Reading a minibinder's interface, replacement by replacement

The starting design is a 69-residue minibinder with a helix and three strands, set against a bacterial NAD(P)-dependent oxidoreductase of the SDR family.

Target: MPAFEWVHVQLHQQKGMISLSPPTICNSAVFSTVETAVKHFGRLDIVVNNAGIMTMGMIEELNESDARKLMDTNFFGALWVCQAVMPYLRSQRSGHIIQITSIGAIISGPMSGIYSASKFALEGMSEALAKEAEHFGVKLTMVEPGGYWTDLYTSMSYSNPLDSYGTLRDELAKQYSEDSVDSDPSLAAEALMKLVASNNPPLRLILGSMVYDLAMDTLKARMATWEEWEAVSRASEKAIPAPERYGV

Starting design: MVKFYEISASGKDEKDEESLEKKLSDEFYKILRKDQKLLDKGVNIILTISRERKDDVYTITLRFAVFKI

Folding the sequences together gives this model.
């Protein structure tokens, strides 16, 4: 009958495998890193794209270098990981890509515009990839955590602050001095393990009760606007006859 | 830099599989928290899970690599 045999923990560390980490992210470095991991494991089962940075500023205040660097990390970095892992997952006909996106991929707000742009782009790409990967039995989940507001306030870049935004900036800072809810890393790890164990994981998973409600309200408002203008939208199709060159 | 980890949990019966998975989840979290640079710096993770039964022992093993882009 059962006897209790408990956890045997074994750590394997290999220093110096990736000793060159350039300031800019290029796809060849990502491909090499993934290849190294596959050589160590022999297969891939779960891929977590979590790397990202935050750059804060009103859209008018952003400098080009910071904006490009954020997109390179948050979007292109994740794209290259996906490209690097897909041959292995496709060949296995199994695997699960977990994209750590953000509630900022559903909602955008003042100061977070470039960050949200990167996370919206990530979700656009990820939704397409999910459909492509499904052909090979490969799963994809976008995990949408909240808890930004504290990080946004404390990590803000003001490379080119404009006085015209001072009142708005003060209002945002006042909102942050109230009770804010950060994501609990232990709950994020627990959610990851639940996703890995699921036979039918969702395409999208929001983390956080308050951010869930905010996302739902935002989406409902967006749908309400589309419904208000439905007649105009539908009339545009009826008012535009097909070009004669489509005649089959 | 890539860091590699291996953790496992074992039991005599699979009726404790949920308990073993919870143990692995807790240990996985502890490893990521011990290396604050890995969690707080937005690292990527690649992992594999294997399940093995040998004699009367059921073992779940989690192997993972942590890397930065």

The binder's second strand pairs with the target's strand from Asp45 to Val48. Its helix lies against target Ala189 and Met193, while its other strands cover target Phe41 and its surroundings. All structures and effects here come from computed models of the interface, not from measurement. Each candidate is built on the best design so far and compared with it.

Binder Val2 rests on target Ile18, and binder Ile7 grazes target His8 and Gln10. Would valine 2 to threonine with isoleucine 7 to histidine tighten or loosen the grip?

Prediction: neither, likely, so the starting design stays. The binder shifts, Thr2 brushes target Thr33, and His7 finds no lasting partner. The old contacts seem dispensable.

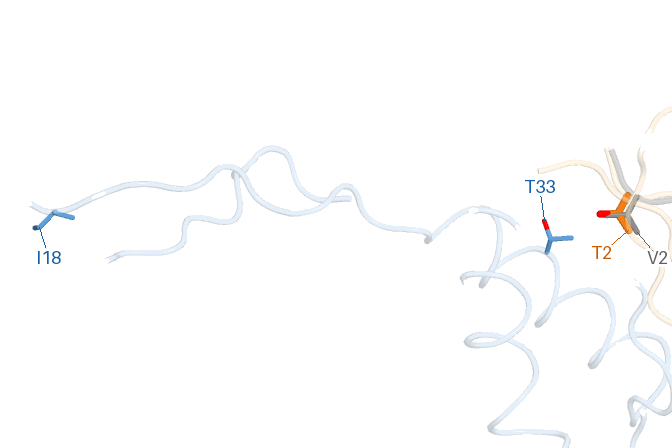
Valine 2 to threonine near target Ile18 and Thr33, with the old side chain gray, the new one orange and target residues blue. These views use one predicted model apiece and draw its polar contacts as dashes; the text counts only contacts that most of the models share.

Binder Ser8 skims target Val7 and His8, and binder Ala65 lies against target Phe41. How would affinity compare after serine 8 to histidine and alanine 65 to glutamate?

Prediction: lower, with no reliable placement of the binder. A charge beside the target's aromatic ring may be unwelcome, though either replacement could be responsible.

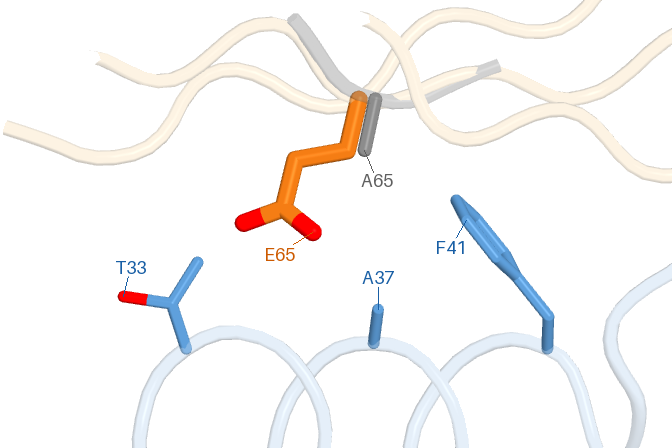
Alanine 65 to glutamate near target Thr33, Ala37 and Phe41.

Binder Lys23 leans on target Trp6 and Val7, and binder Gly42 grazes target Asn50 to Gly52. If only improvements are worth keeping, does lysine 23 to isoleucine with glycine 42 to asparagine qualify?

Prediction: it doesn't; binding is flat. Asn42 hydrogen-bonds to target Gly52's backbone while Ile23 loses touch, so gain and loss may cancel.

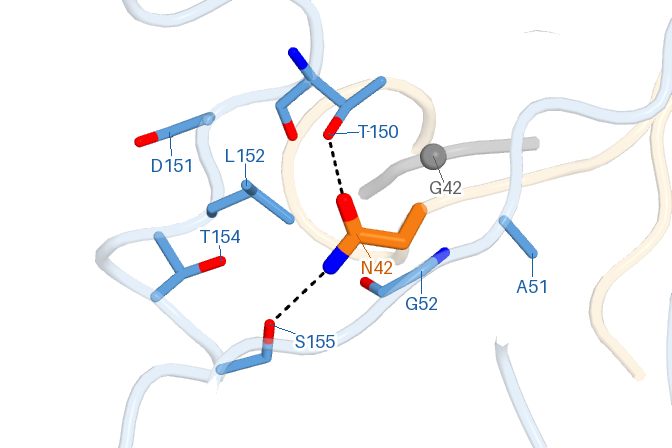
Glycine 42 to asparagine near target Ala51, Gly52 and Asp151.

Binder Asn44 hydrogen-bonds to the backbone of target Asn50 and Ala51, and binder Phe64 brushes target Phe41. Does asparagine 44 to tyrosine with phenylalanine 64 to aspartate improve binding?

Prediction: no, it binds far worse, with no dependable pose. Tyrosine probably cannot reproduce the small amide's bonds, and aspartate may disturb the binder's own packing.

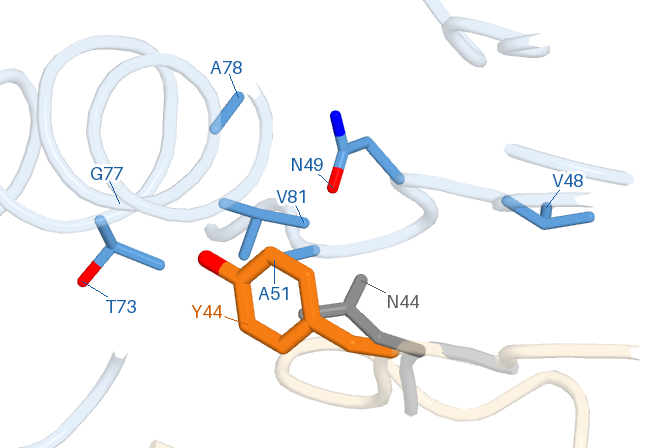
Asparagine 44 to tyrosine near target Val48, Asn49 and Ala51.

Binder Ile7 only skims the target, while binder Phe67 covers target Thr33 and Val81. What do isoleucine 7 to glutamine and phenylalanine 67 to methionine do to the grip?

Prediction: they loosen it, leaving the pose uncertain. Position 7 tolerated histidine, so suspicion falls on trading a flat ring for a flexible chain at 67.

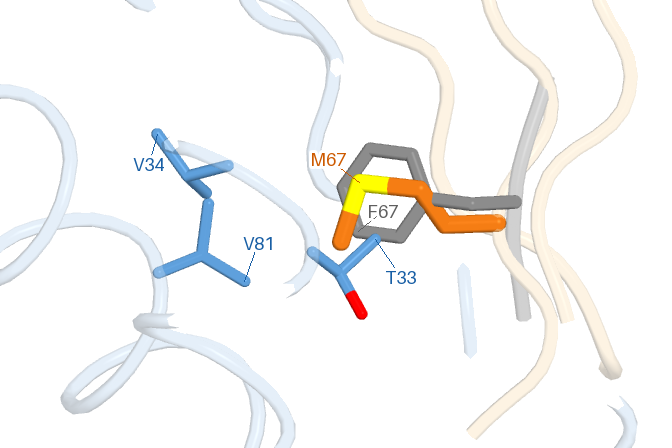
Phenylalanine 67 to methionine near target Thr33, Val34 and Val81.

Binder Phe4 nestles among target Gln14, Ala37, His40 and Phe41, and binder Asn44 holds the target's backbone. Where does affinity land with phenylalanine 4 to asparagine and asparagine 44 to arginine?

Prediction: far lower, and the binder finds no convincing position. Losing the ring's nonpolar cover, the amide's fit, or both could explain it.

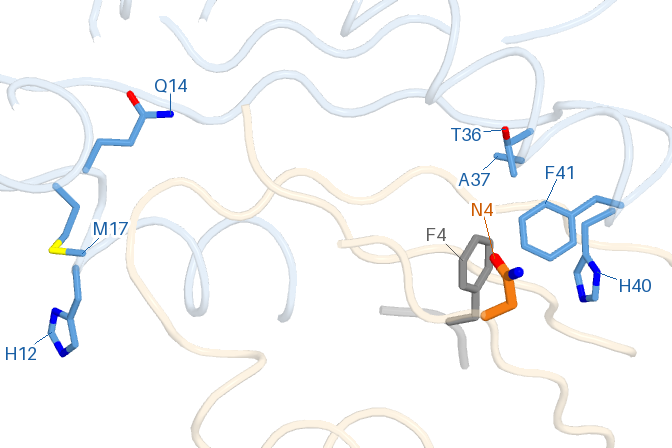
Phenylalanine 4 to asparagine near target Ala37, His40 and Phe41.

Binder Thr48 contacts target Arg43 and Asp45. Binder Ile49 touches target Val196, and its backbone bonds to target Asp45. Does threonine 48 to valine with isoleucine 49 to phenylalanine earn a place?

Prediction: it does; binding goes up, and both are carried forward. Val48 meets target Phe41 and Arg43. Phe49 keeps the old contacts and adds target Ile46 and Met193, which binder Phe28 now touches too. Fuller burial of nonpolar surface is the likely benefit.

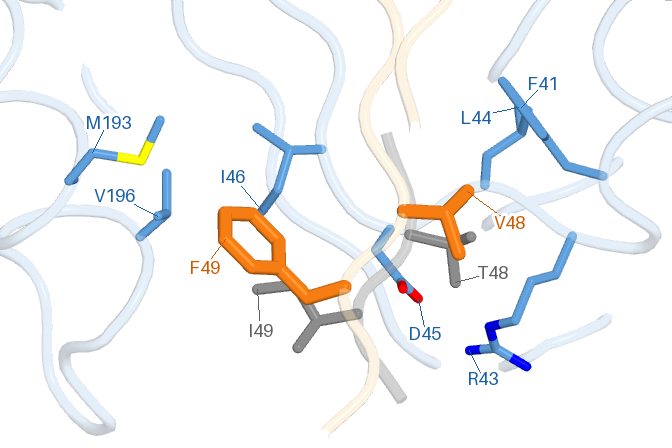
Threonine 48 to valine and isoleucine 49 to phenylalanine near target Phe41, Ile46, Met193 and Val196.

Binder Lys22 forms a salt bridge with target Glu190, and binder Asn44 bonds to the target's backbone. Do lysine 22 to tyrosine and asparagine 44 to lysine help?

Prediction: no, binding is far worse and the pose unresolved. Every larger residue tried at 44 accompanies a steep drop, suggesting a snug site for asparagine, although none is tested alone.

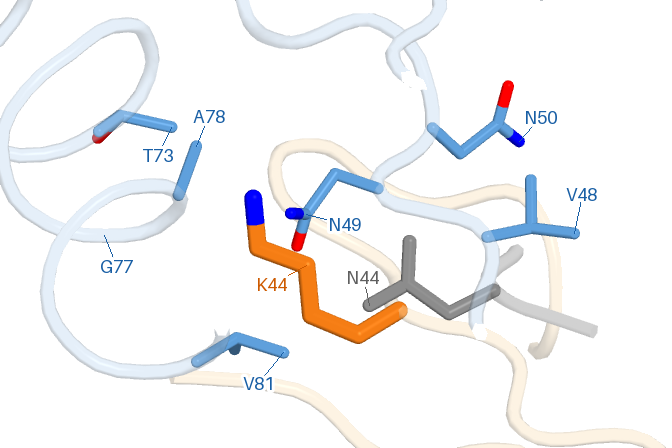
Asparagine 44 to lysine near target Val48, Asn49 and Asn50.

Binder Ile46 sits against target Phe41 and Leu44. Binder Leu47 pairs with the backbone of target Asp45 and Ile46, and touches the latter's side chain. Would isoleucine 46 to leucine with leucine 47 to methionine strengthen or weaken the hold?

Prediction: strengthen it, so both stay. Leu46 contacts target Val34, Leu44 and Val47, while Met47 preserves the pairing. The reshaped side chains may suit this greasy surface better.

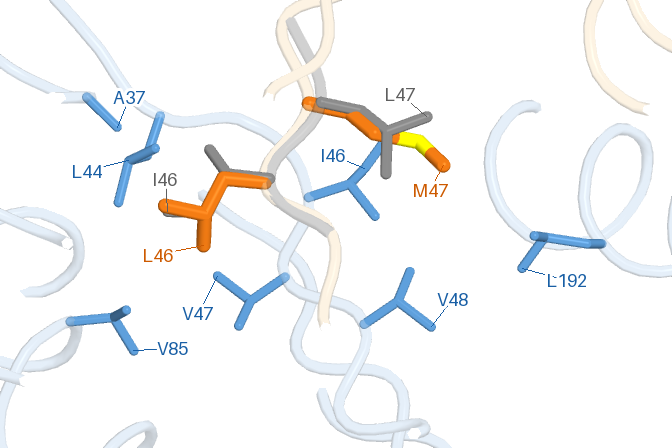
Isoleucine 46 to leucine and leucine 47 to methionine near target Leu44, Ile46 and Val47.

Binder Asp26 lies near the like-charged target Glu190, and binder Lys37 has no regular partner. How does affinity respond to aspartate 26 to arginine and lysine 37 to arginine?

Prediction: it rises, and both are kept. Neither arginine makes a lasting contact, and binder Lys22 loses its salt bridge. Relief of repulsion near target Glu190 is a plausible cause.

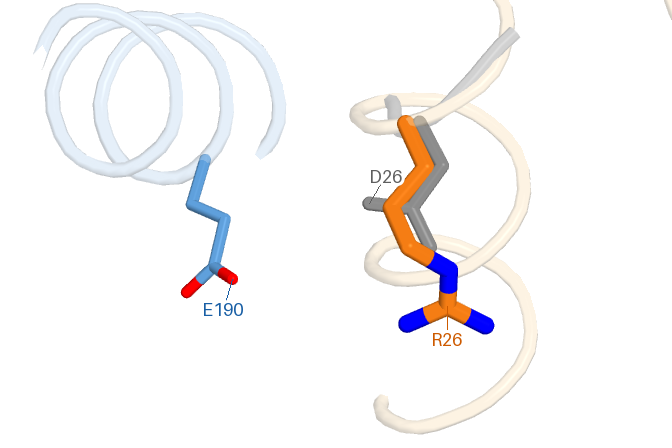
Aspartate 26 to arginine near target Glu190.

Binder Gly42 grazes target Asn50 and Ala51, and binder Ile45 meets target Val48 through backbone and side chain. Does glycine 42 to asparagine with isoleucine 45 to leucine make the cut?

Prediction: it does; binding improves, and both are carried forward. Leu45 keeps the same contacts, Asn42 brushes target Ala51, and binder Lys34 gains a salt bridge to target Asp151, though binder Asp35 also nears that charge. The loop may be settling better, but neither replacement can claim sole credit.

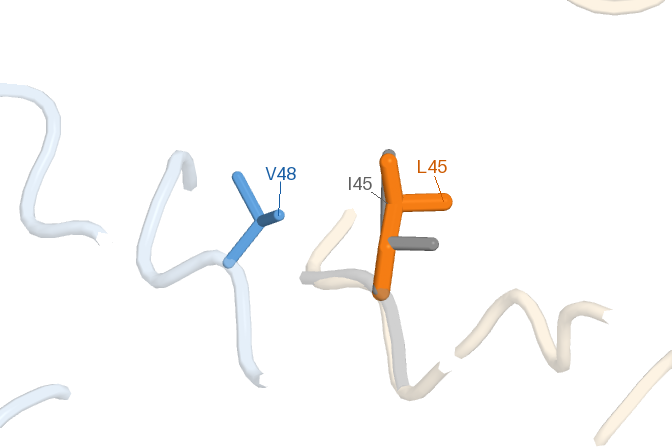
Isoleucine 45 to leucine beside target Val48.

Binder Tyr29 rests on target Pro185 and Ser186, and binder Ile69 on target Ala51 and Gly77. Is binding better with tyrosine 29 to phenylalanine and isoleucine 69 to glutamine?

Prediction: no, it is worse. Both keep their contacts and Gln69 bonds to target Thr73's backbone, but binder Lys34's salt bridge disappears. A polar group may suit the hollow around 69 poorly.

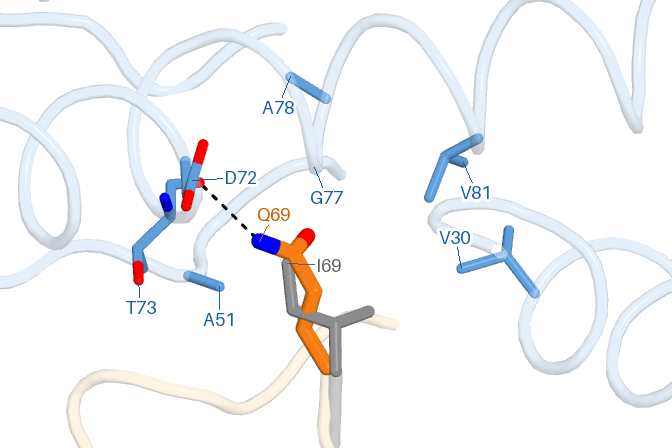
Isoleucine 69 to glutamine near target Ala51, Thr73 and Gly77.

Binder Gln36 skims target Pro185. Binder Asp40 bonds through its backbone to target Asn50, close to the like-charged target Asp151. Would glutamine 36 to alanine with aspartate 40 to glycine tighten or loosen the grip?

Prediction: loosen it greatly. Ala36 grazes target Leu152, Gly40 disengages, and binder Lys34 loses its bridge. Glycine's flexibility may unsettle the loop, outweighing any relief of repulsion.

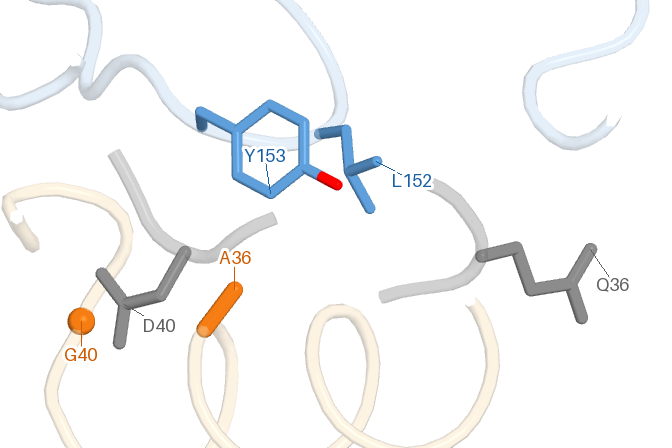
Aspartate 40 to glycine and glutamine 36 to alanine near target Leu152 and Tyr153, with the old binder laid onto the new pose.

Binder Leu38 pairs with target Trp149's backbone and lies against its side chain and target Ala188 and Ala189. Binder Ser50 has no steady partner. How would affinity compare after leucine 38 to glutamate and serine 50 to aspartate?

Prediction: lower. The binder shifts and Glu38 leaves the interface. Asp50 forms a salt bridge with target Arg43, apparently too little to repay the lost nonpolar anchor.

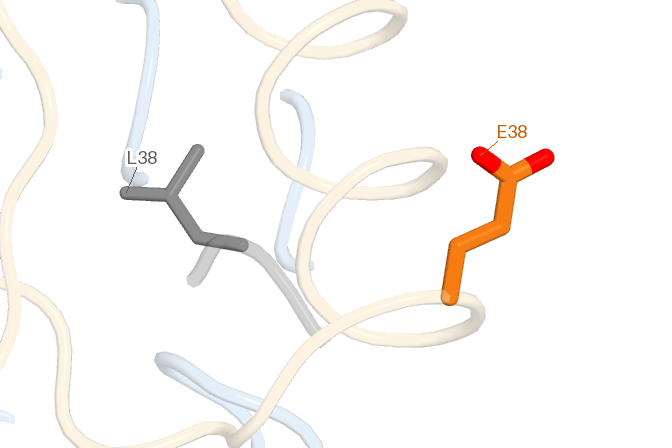
Leucine 38 to glutamate, with the old binder laid onto the new pose and no target residue close enough to draw.

Binder Ser25 touches target Ala189 and Glu190, while binder Ile60 makes no consistent contact. Is serine 25 to glycine with isoleucine 60 to leucine worth keeping?

Prediction: it isn't; binding goes down. Gly25 only skims the surface and Leu60 stays clear. Binder Arg26 gains a bridge to target Glu190 as binder Lys34 loses its own. Glycine may weaken both the helix and its fit.

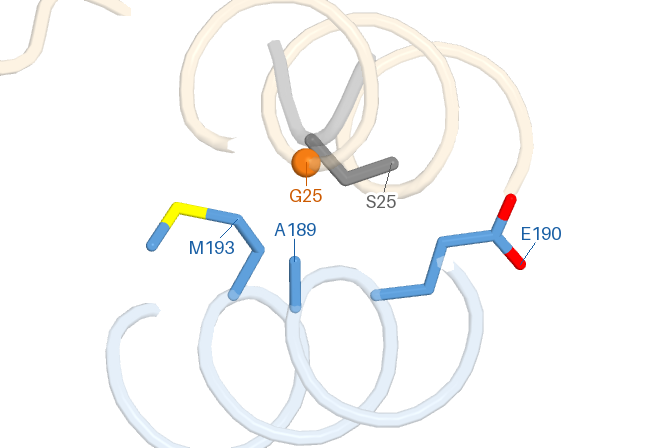
Serine 25 to glycine near target Ala189, Glu190 and Met193.

Binder Val43 makes backbone bonds to target Asn50 and Ala51, and binder Ile69 rests on target Ala51 and Gly77. Do valine 43 to proline and isoleucine 69 to glutamine improve binding?

Prediction: no, it binds worse. The pose shifts, and Pro43 loses the Ala51 bond, probably because proline has no backbone amide hydrogen. Gln69 again bonds to target Thr73, and may share the blame.

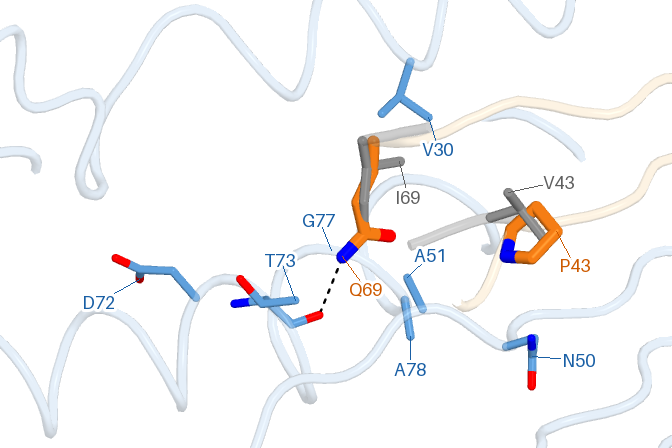
Isoleucine 69 to glutamine and valine 43 to proline near target Asn50, Ala51 and Thr73.

Binder Leu39 touches target Asn50 and Trp149 and pairs with the backbone of target Trp149 and Asp151. Binder Phe49 covers target Val196 and Ala197. What do leucine 39 to tyrosine and phenylalanine 49 to serine do to the grip?

Prediction: they loosen it sharply. Tyr39 falls out of contact, and Ser49 retains only its backbone bond to target Asp45. Two nonpolar anchors go at once, and either loss could dominate.

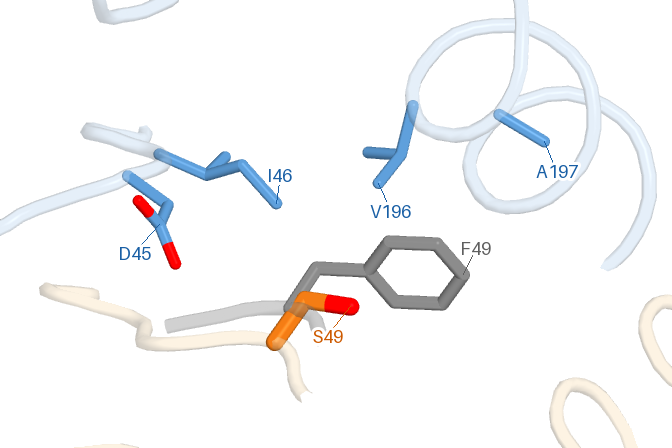
Phenylalanine 49 to serine near target Asp45, Ile46, Val196 and Ala197.

The best design overall carries Arg26, Arg37, Asn42, Leu45, Leu46, Met47, Val48 and Phe49. Its interface is confidently modelled, and it is predicted to bind far better than the start.

Final design: MVKFYEISASGKDEKDEESLEKKLSREFYKILRKDQRLLDKNVNLLMVFSRERKDDVYTITLRFAVFKI

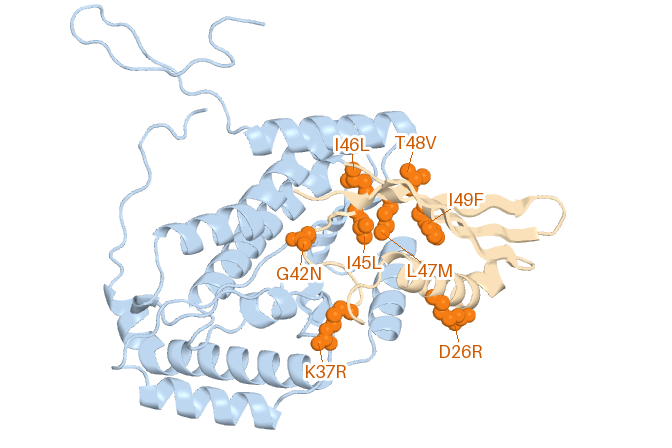
The final complex, target pale blue and binder pale orange, with side chains that differ from the start as orange spheres.

Since replacements come in pairs, lessons about single positions are inferences. The predictions favor a binder strand paired with target Asp45 to Val48, with nonpolar side chains at binder positions 45 to 49 and a large one at 49 facing target Val196. They favor asparagine at binder position 44 to bond with the target's backbone, and leucines at 38 and 39 against target Trp149. Binder Phe4, Ala65, Phe67 and Ile69 appear suited to covering the surface around target Phe41, Gly77 and Val81, and binder Lys34 complements target Asp151.

On the binder, the predictions argue against larger residues at 44, polar or charged substitutes for the nonpolar anchors, an acid at 26, glycine at 25 or 40, and proline at 43. In these models, a new hydrogen bond or salt bridge does not make up for disturbed packing or backbone pairing.